# Side-chain replacements in a minibinder for a DUF2280 protein

The target is a DUF2280 domain-containing protein from Acinetobacter baumannii.

Target sequence: MATLKEPVKIFIVQSLACRDTPQEVAELVKQEFGVDIDRVQVATYDPTKVAGKNLSKKYVELFEKTRDEFDKGLIDIPIANKYYRLKQYQKQ

Starting minibinder: MSEEQFKKIRRESIKAAAEQNQELEERASRESSASGGEPTEIEREMIDTQIPAFMSELRRRLAAAESQ

Predicted structure:
């Protein structure tokens, strides 16, 4: 049975923190790392969902800090800030 | 810049940062605390290194895309 390597886990956690869907992340993991993972397994890396409630504190902290820095960092990058603001309006 | 182009750049930035820090990440993984425990010093170092590396790659790649 193949064990996920740490760079793959970090990729999963940070991608979810930046609001990619579990399905998108599963496809990208296959494309970028050649590792087969499905969206159910990916969802266990999202600490904001029931599936991720037992996620290790390391990855919870990575997730939370990544999301915070990503959201703040877009304010400081004009083209990314415009995209982020449009995305937030579309969700409301 | 399209939503798809931005997402591609973001994903490339995450991957690049993770690969840059692979040795620190592997050390942190080997020294992980038990499930439910607070992150160790090496795990905190990995987190505090990974996030700036990601944002730096993102900023660099977005700037390159604007120059086209």
């Amino acid at each position: 049975m193949a064990t996920l390597k740490e760079p793959v886990k970090i990729f999963i956690v940070q991608s979810l923190a930046c609001r990619d869907t579990p399905q998108e992340v599963a496809e990208l993991v296959k494309q970028e790392f050649g590792v087969d993972i499905d969206r159910v397994q990916v969802a266990t890396y999202d600490p904001t969902k029931v599936a991720g409630k037992n996620l290790s504190k390391k990855y919870v902290e990575l997730f939370e800090k990544t999301r915070d820095e990503f959201d703040k960092g877009l304010i400081d990058i004009p083209i990314a800030n415009k995209y982020y603001r449009l995305k937030q309006y579309q969700k409301q | 810049m399209s939503e798809e182009q931005f997402k591609k750049i973001r994903r490339e930035s995450i991957k690049a940062a993770a690969e840059q820090n692979q040795e620190l990440e592997e050390r942190a993984s080997r020294e992980s605390s038990a499930s439910g425990g607070e992150p160790t010093e090496i795990e905190r170092e990995m987190i505090d290194t990974q996030i700036p590396a990601f944002m730096s790659e993102l900023r660099r790649r977005l700037a390159a895309a604007e120059s086209q």

Every structure here is a prediction, and every binding outcome is computed rather than measured.

## D48N

Binder D48, in helix 2, forms a salt bridge with target K65. Replacing it with asparagine leaves the ranking essentially unchanged, so the starting sequence remains the working design. The neutral amide only grazes K65, suggesting that this charge pair contributes little.

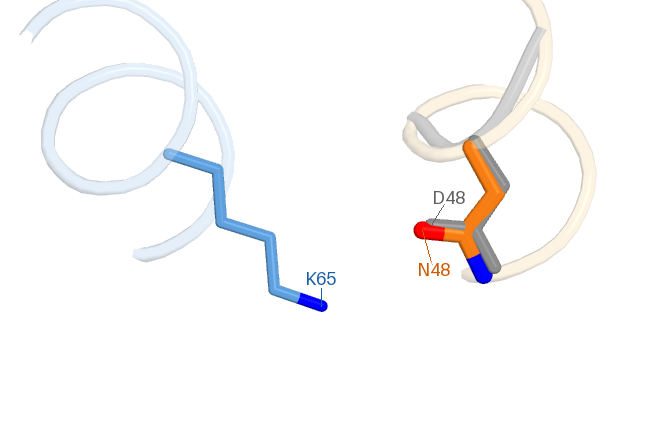
D48N beside target K65, with the old side chain gray, the new one orange and target residues blue. Throughout, dashed lines are the polar contacts of just the one model drawn; only those that persist from model to model count as bonds in the text.

## E25I

In helix 1, binder E25 rests against target E6 and I10. With isoleucine here, the modelled interface improves, and E25I enters the working design. I25 keeps both neighbours and adds target P7. A branched hydrocarbon probably suits this nonpolar patch, and it removes a negative charge near E6.

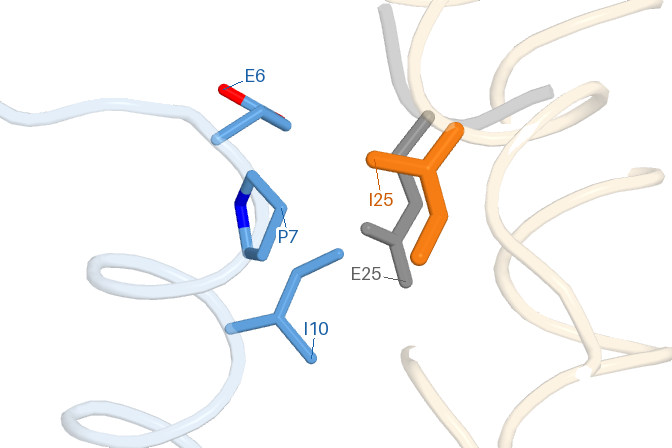
E25I with target E6, P7 and I10.

## I14F

Binder I14, in helix 1, lies against target F11 and Q14. The phenylalanine candidate ranks lower than the working design. Its ring also reaches target S15 and C18, but binder F54 loses target T66, so the extra bulk may disturb neighbouring packing.

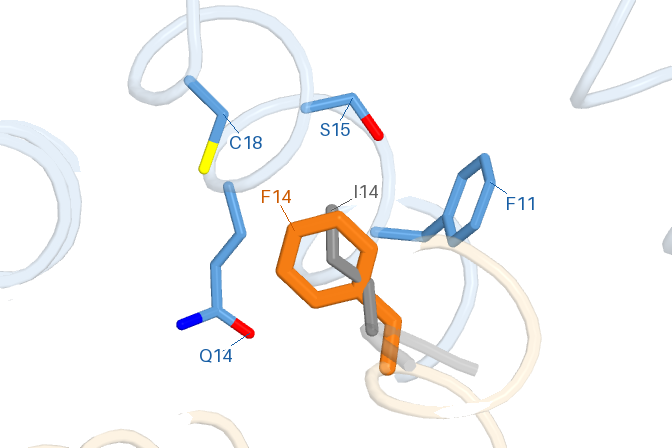
I14F among target F11, Q14, S15 and C18.

## I42A/R59K

Both replacements fall in helix 2, where binder I42 has no consistent partner and R59 pairs with target D76 while touching I77. The candidate scores about level and is not kept. K59 retains I77 without the salt bridge, so neither that bridge nor the I42 side chain appears essential.

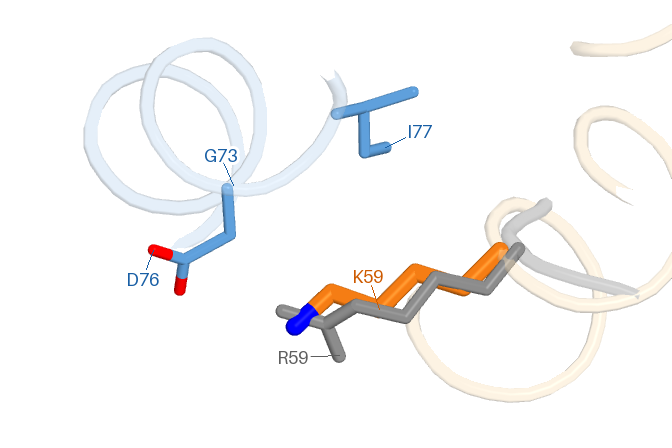
R59K near target G73, D76 and I77.

## S29H/F54P

Binder S29, in helix 1, touches target E6, while F54, in helix 2, covers target C18, T66 and F70. Predicted binding is far weaker with histidine and proline in their places. The binder can no longer be positioned reliably. Proline plausibly disrupts the helix as well as removing the ring, though its effect cannot be separated from that of S29H.

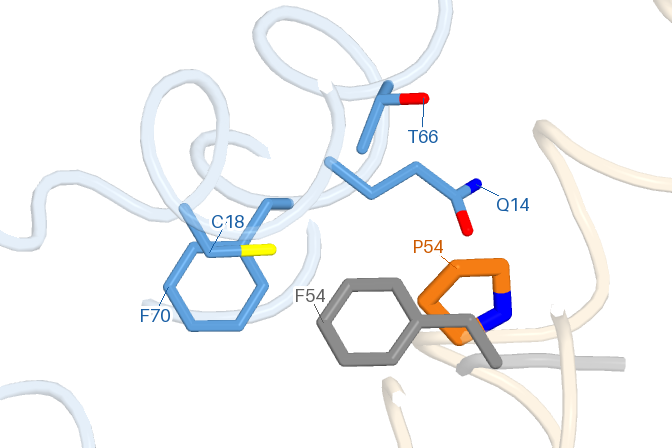
F54P with target Q14, C18, T66 and F70.

## R11M/E38R

Binder R11, in helix 1, contacts target F11 and L28, and binder loop residue E38 forms a salt bridge with target K57. This candidate outperforms the working design in silico, and both replacements are carried forward.

M11 keeps the old contacts and adds target E32, whereas R38 hardly reaches K57. Binder I14 and Q50 gain packing against target S15 and Q14, respectively. Methionine may suit the hydrophobic F11 and L28 better than arginine does, but neither replacement is tested alone.

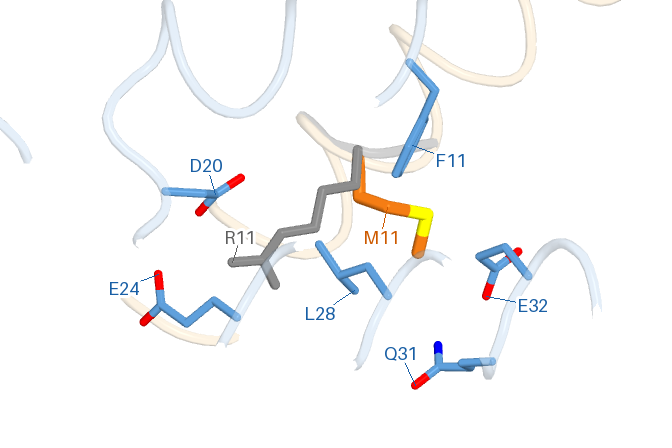
R11M amid target residues including F11, L28 and E32.

## Q22L

Binder Q22, in helix 1, makes only glancing contact with target P7. Leucine here scores far below the working design. No dependable binding mode emerges, and the sparse contacts of Q22 do not explain why.

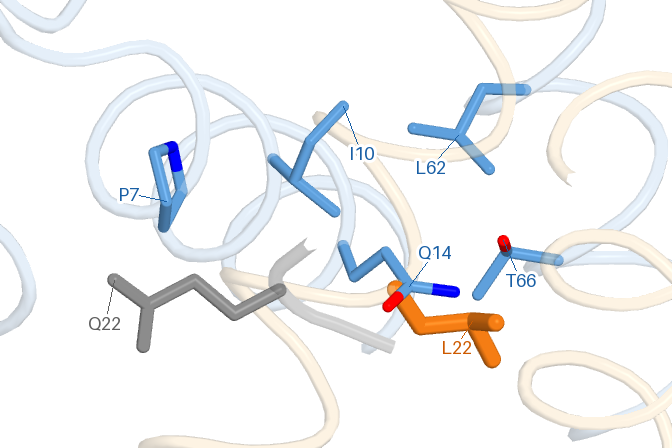
Q22L laid onto the earlier design's pose, near target P7, I10 and Q14.

## R44Q

In helix 2, binder R44 forms a salt bridge with target E61 but sits near the positive target K65. Glutamine makes no appreciable difference to the ranking, and R44 stays. Q44 hydrogen-bonds to E61, while binder D48 now lies near that like-charged residue and binder R59 loses its bridge to target D76. Electrostatic gains and losses may cancel.

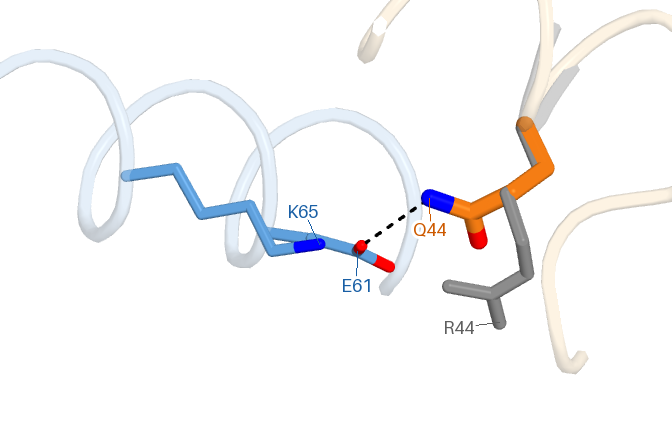
R44Q beside target E61 and K65.

## R10E

Binder R10, in helix 1, lies against target C18 and F70 and forms a salt bridge with D20. Reversing its charge makes predicted binding much weaker. The placement of the binder becomes uncertain, plausibly because glutamate loses the bridge and repels D20.

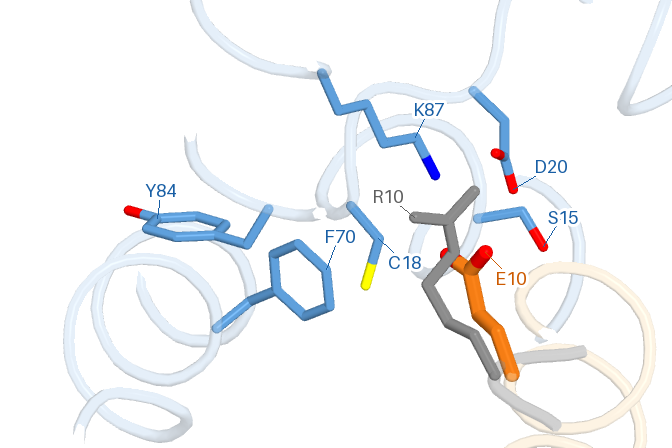
R10E with target residues including C18, D20 and F70.

## I14S

Binder I14 now nestles against target F11, Q14 and S15. With serine, the modelled interface deteriorates sharply. S14 touches F11 and hydrogen-bonds to target Q14 but loses S15, and binder K15 loses packing against target E32. The hydrogen bond apparently cannot make up for the missing nonpolar bulk.

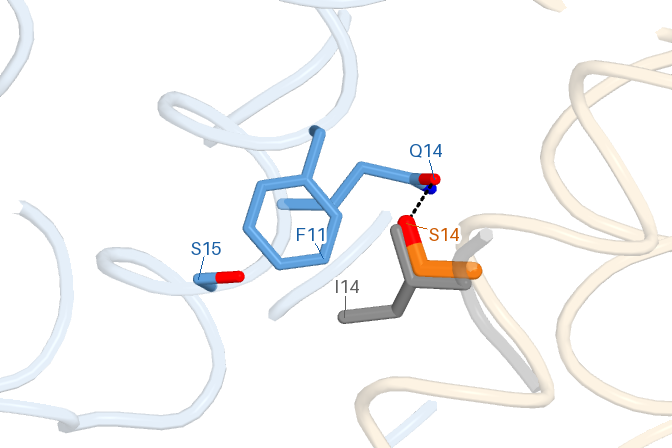
I14S facing target F11, Q14 and S15.

## M1Y

At the binder's N-terminus, M1 touches target I79, and its backbone hydrogen-bonds to target Y83. The tyrosine candidate ranks far lower. Y1 keeps I79 but loses the hydrogen bond, and binder Q50 loses packing against target Q14. The rigid ring may keep the terminus from settling in place.

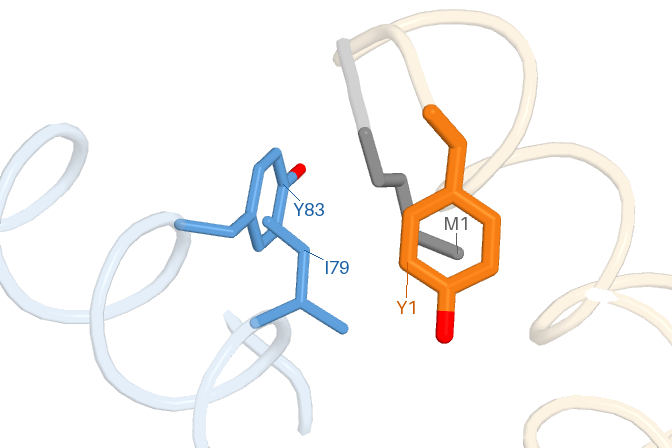
M1Y next to target I79 and Y83.

## R10F

Phenylalanine replaces binder R10, the partner of target C18, D20 and F70. The candidate underperforms in silico by a wide margin. Only F70 remains in contact, and binder F6, M11 and Q50 each lose some packing. Together with R10E, this suggests that the site needs a positive charge reaching D20, which hydrophobic bulk cannot supply.

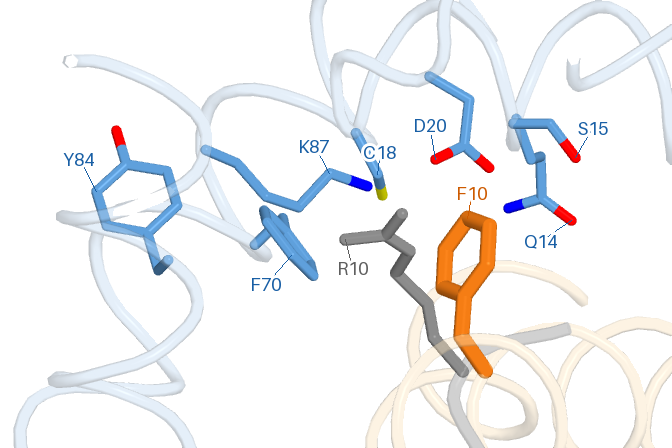
R10F among target residues including C18, D20 and F70.

## I14Q

Glutamine takes the place of binder I14 against target F11, Q14 and S15. Predicted binding is weaker. The new residue touches F11 and hydrogen-bonds to its backbone and to S15, while binder M11, Q50 and F54 lose contacts. Alongside the phenylalanine and serine results, this points to a preference for a medium-sized aliphatic side chain.

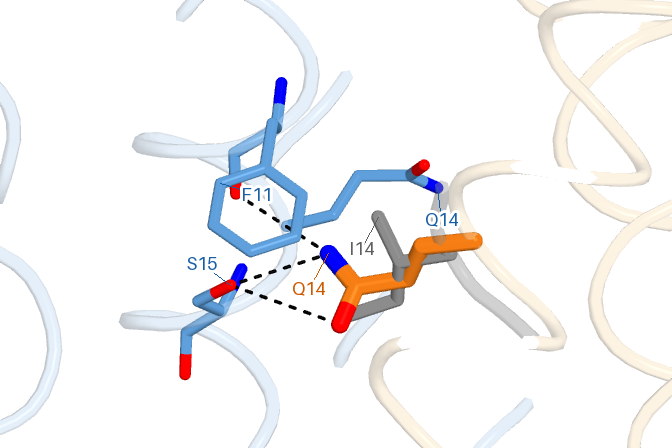
Binder I14Q with target F11, Q14 and S15.

## M11H/I51V

Binder M11 contacts target F11, L28 and E32, and I51, in helix 2, sits among target L62, K65, T66 and E69. The double replacement scores below the working design. H11 trades E32 for a hydrogen bond to target D20, and the shorter V51 no longer reaches target L62. Reduced packing at either site could be responsible.

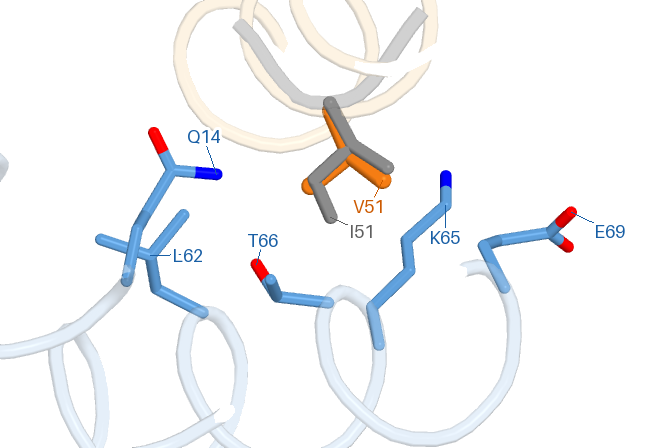
I51V with target residues including L62, K65, T66 and E69.

## I25W/L62F

Binder I25 meets target E6, P7 and I10, while binder L62, in helix 2, touches target I77. Making both aromatic, the candidate ranks much lower. W25 exchanges P7 for target L62, and binder F62 adds target A80. Elsewhere, binder F6, M46 and R59 lose target F70, I10 and D76, respectively. Either ring, or both, may crowd the interface.

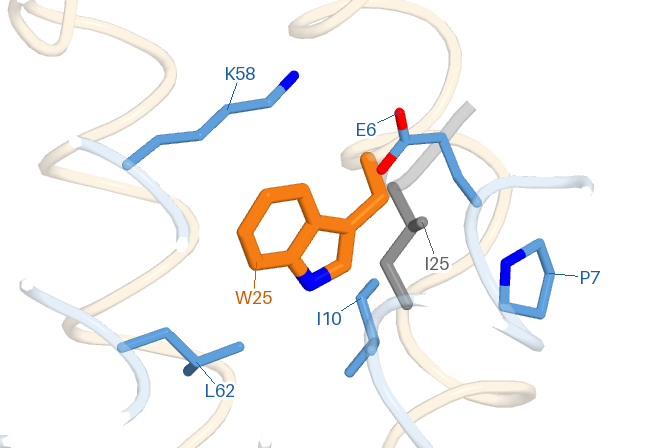
I25W near target E6, P7, I10, K58 and L62.

## I51S

Serine replaces binder I51 among target L62, K65, T66 and E69. The modelled interface deteriorates severely. S51 finds no lasting partner, the binder shifts, and binder I25 and D48 lose target P7 and K65, respectively. Isoleucine's bulk probably anchors helix 2 here.

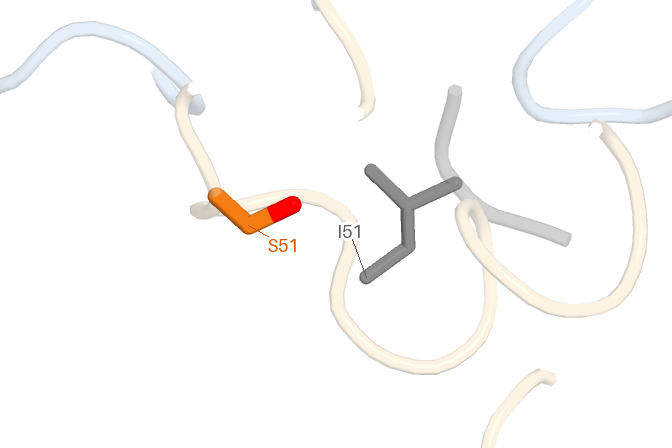
I51S with the old binder laid onto the new pose, and no target residue close enough to draw.

## F6Y

Binder F6, early in helix 1, leans on target F70 and A80. Predicted binding holds about steady with tyrosine, and F6 is retained. Y6 leaves F70, keeps A80 and reaches target I79 and Y83, so this area seems to accept either ring.

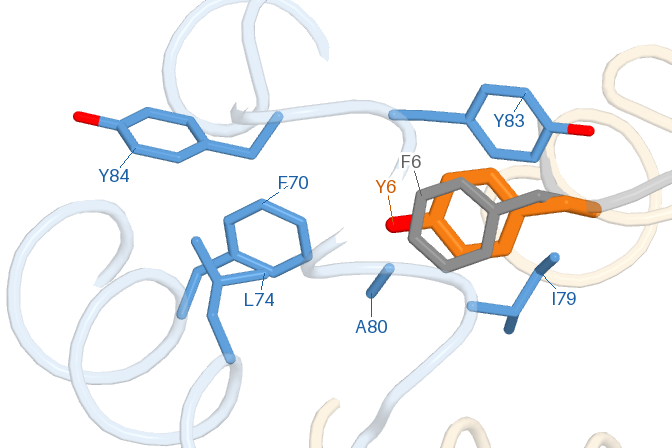
F6Y among target residues including F70, I79, A80 and Y83.

## I14A/I47A

Binder I14 contacts target F11, Q14 and S15, and I47, in helix 2, contacts target K58, E61 and L62. With both cut back to alanine, the candidate scores far below the working design. No trustworthy complex is predicted. Lost hydrophobic packing is the likely cause, though the role of I47 is not isolated.

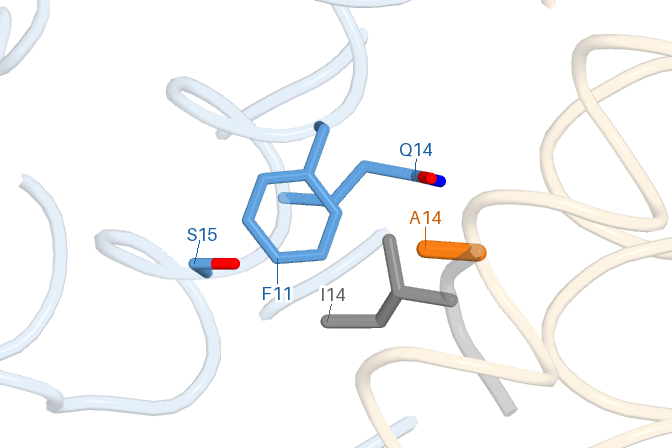
I14A opposite target F11, Q14 and S15.

## Final design

The best design carries R11M/E25I/E38R. It ranks far higher than the start, and its interface is predicted with confidence.

Final sequence: MSEEQFKKIRMESIKAAAEQNQELIERASRESSASGGRPTEIEREMIDTQIPAFMSELRRRLAAAESQ

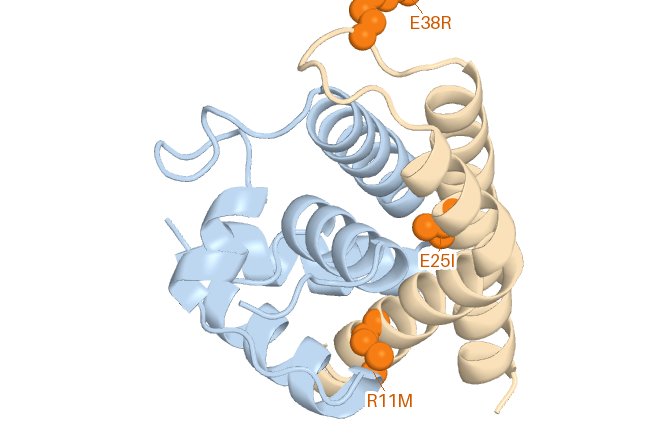
The final complex, with the target pale blue, the binder pale orange and side chains that differ from the start as orange spheres.

## What this target wants from a binder

The predictions favor two helices presenting closely fitted nonpolar side chains. Binder positions 14 and 51 do best with isoleucine, the first against target F11, Q14 and S15, the second among target L62, K65, T66 and E69. Isoleucine is also preferred to glutamate at binder position 25, by target P7 and I10. Binder M11, I47 and F54 extend this packing, although the evidence for them comes from paired replacements.

Among charged contacts, the predictions most clearly favor arginine at binder position 10, which reaches target D20 while lying against C18 and F70. The salt bridges of binder R44, D48 and R59 each look dispensable, and position 6 accepts phenylalanine or tyrosine.

The predictions disfavor small or polar residues at binder positions 14 and 51, the aromatic rings tried at 1, 10 and 14, glutamate at 10 and, for unclear reasons, leucine at 22. Proline at 54 and larger rings at 25 and 62 are also suspect. Added contacts or hydrogen bonds do not by themselves strengthen predicted binding; a side chain whose size and chemistry fit its site appears to matter more.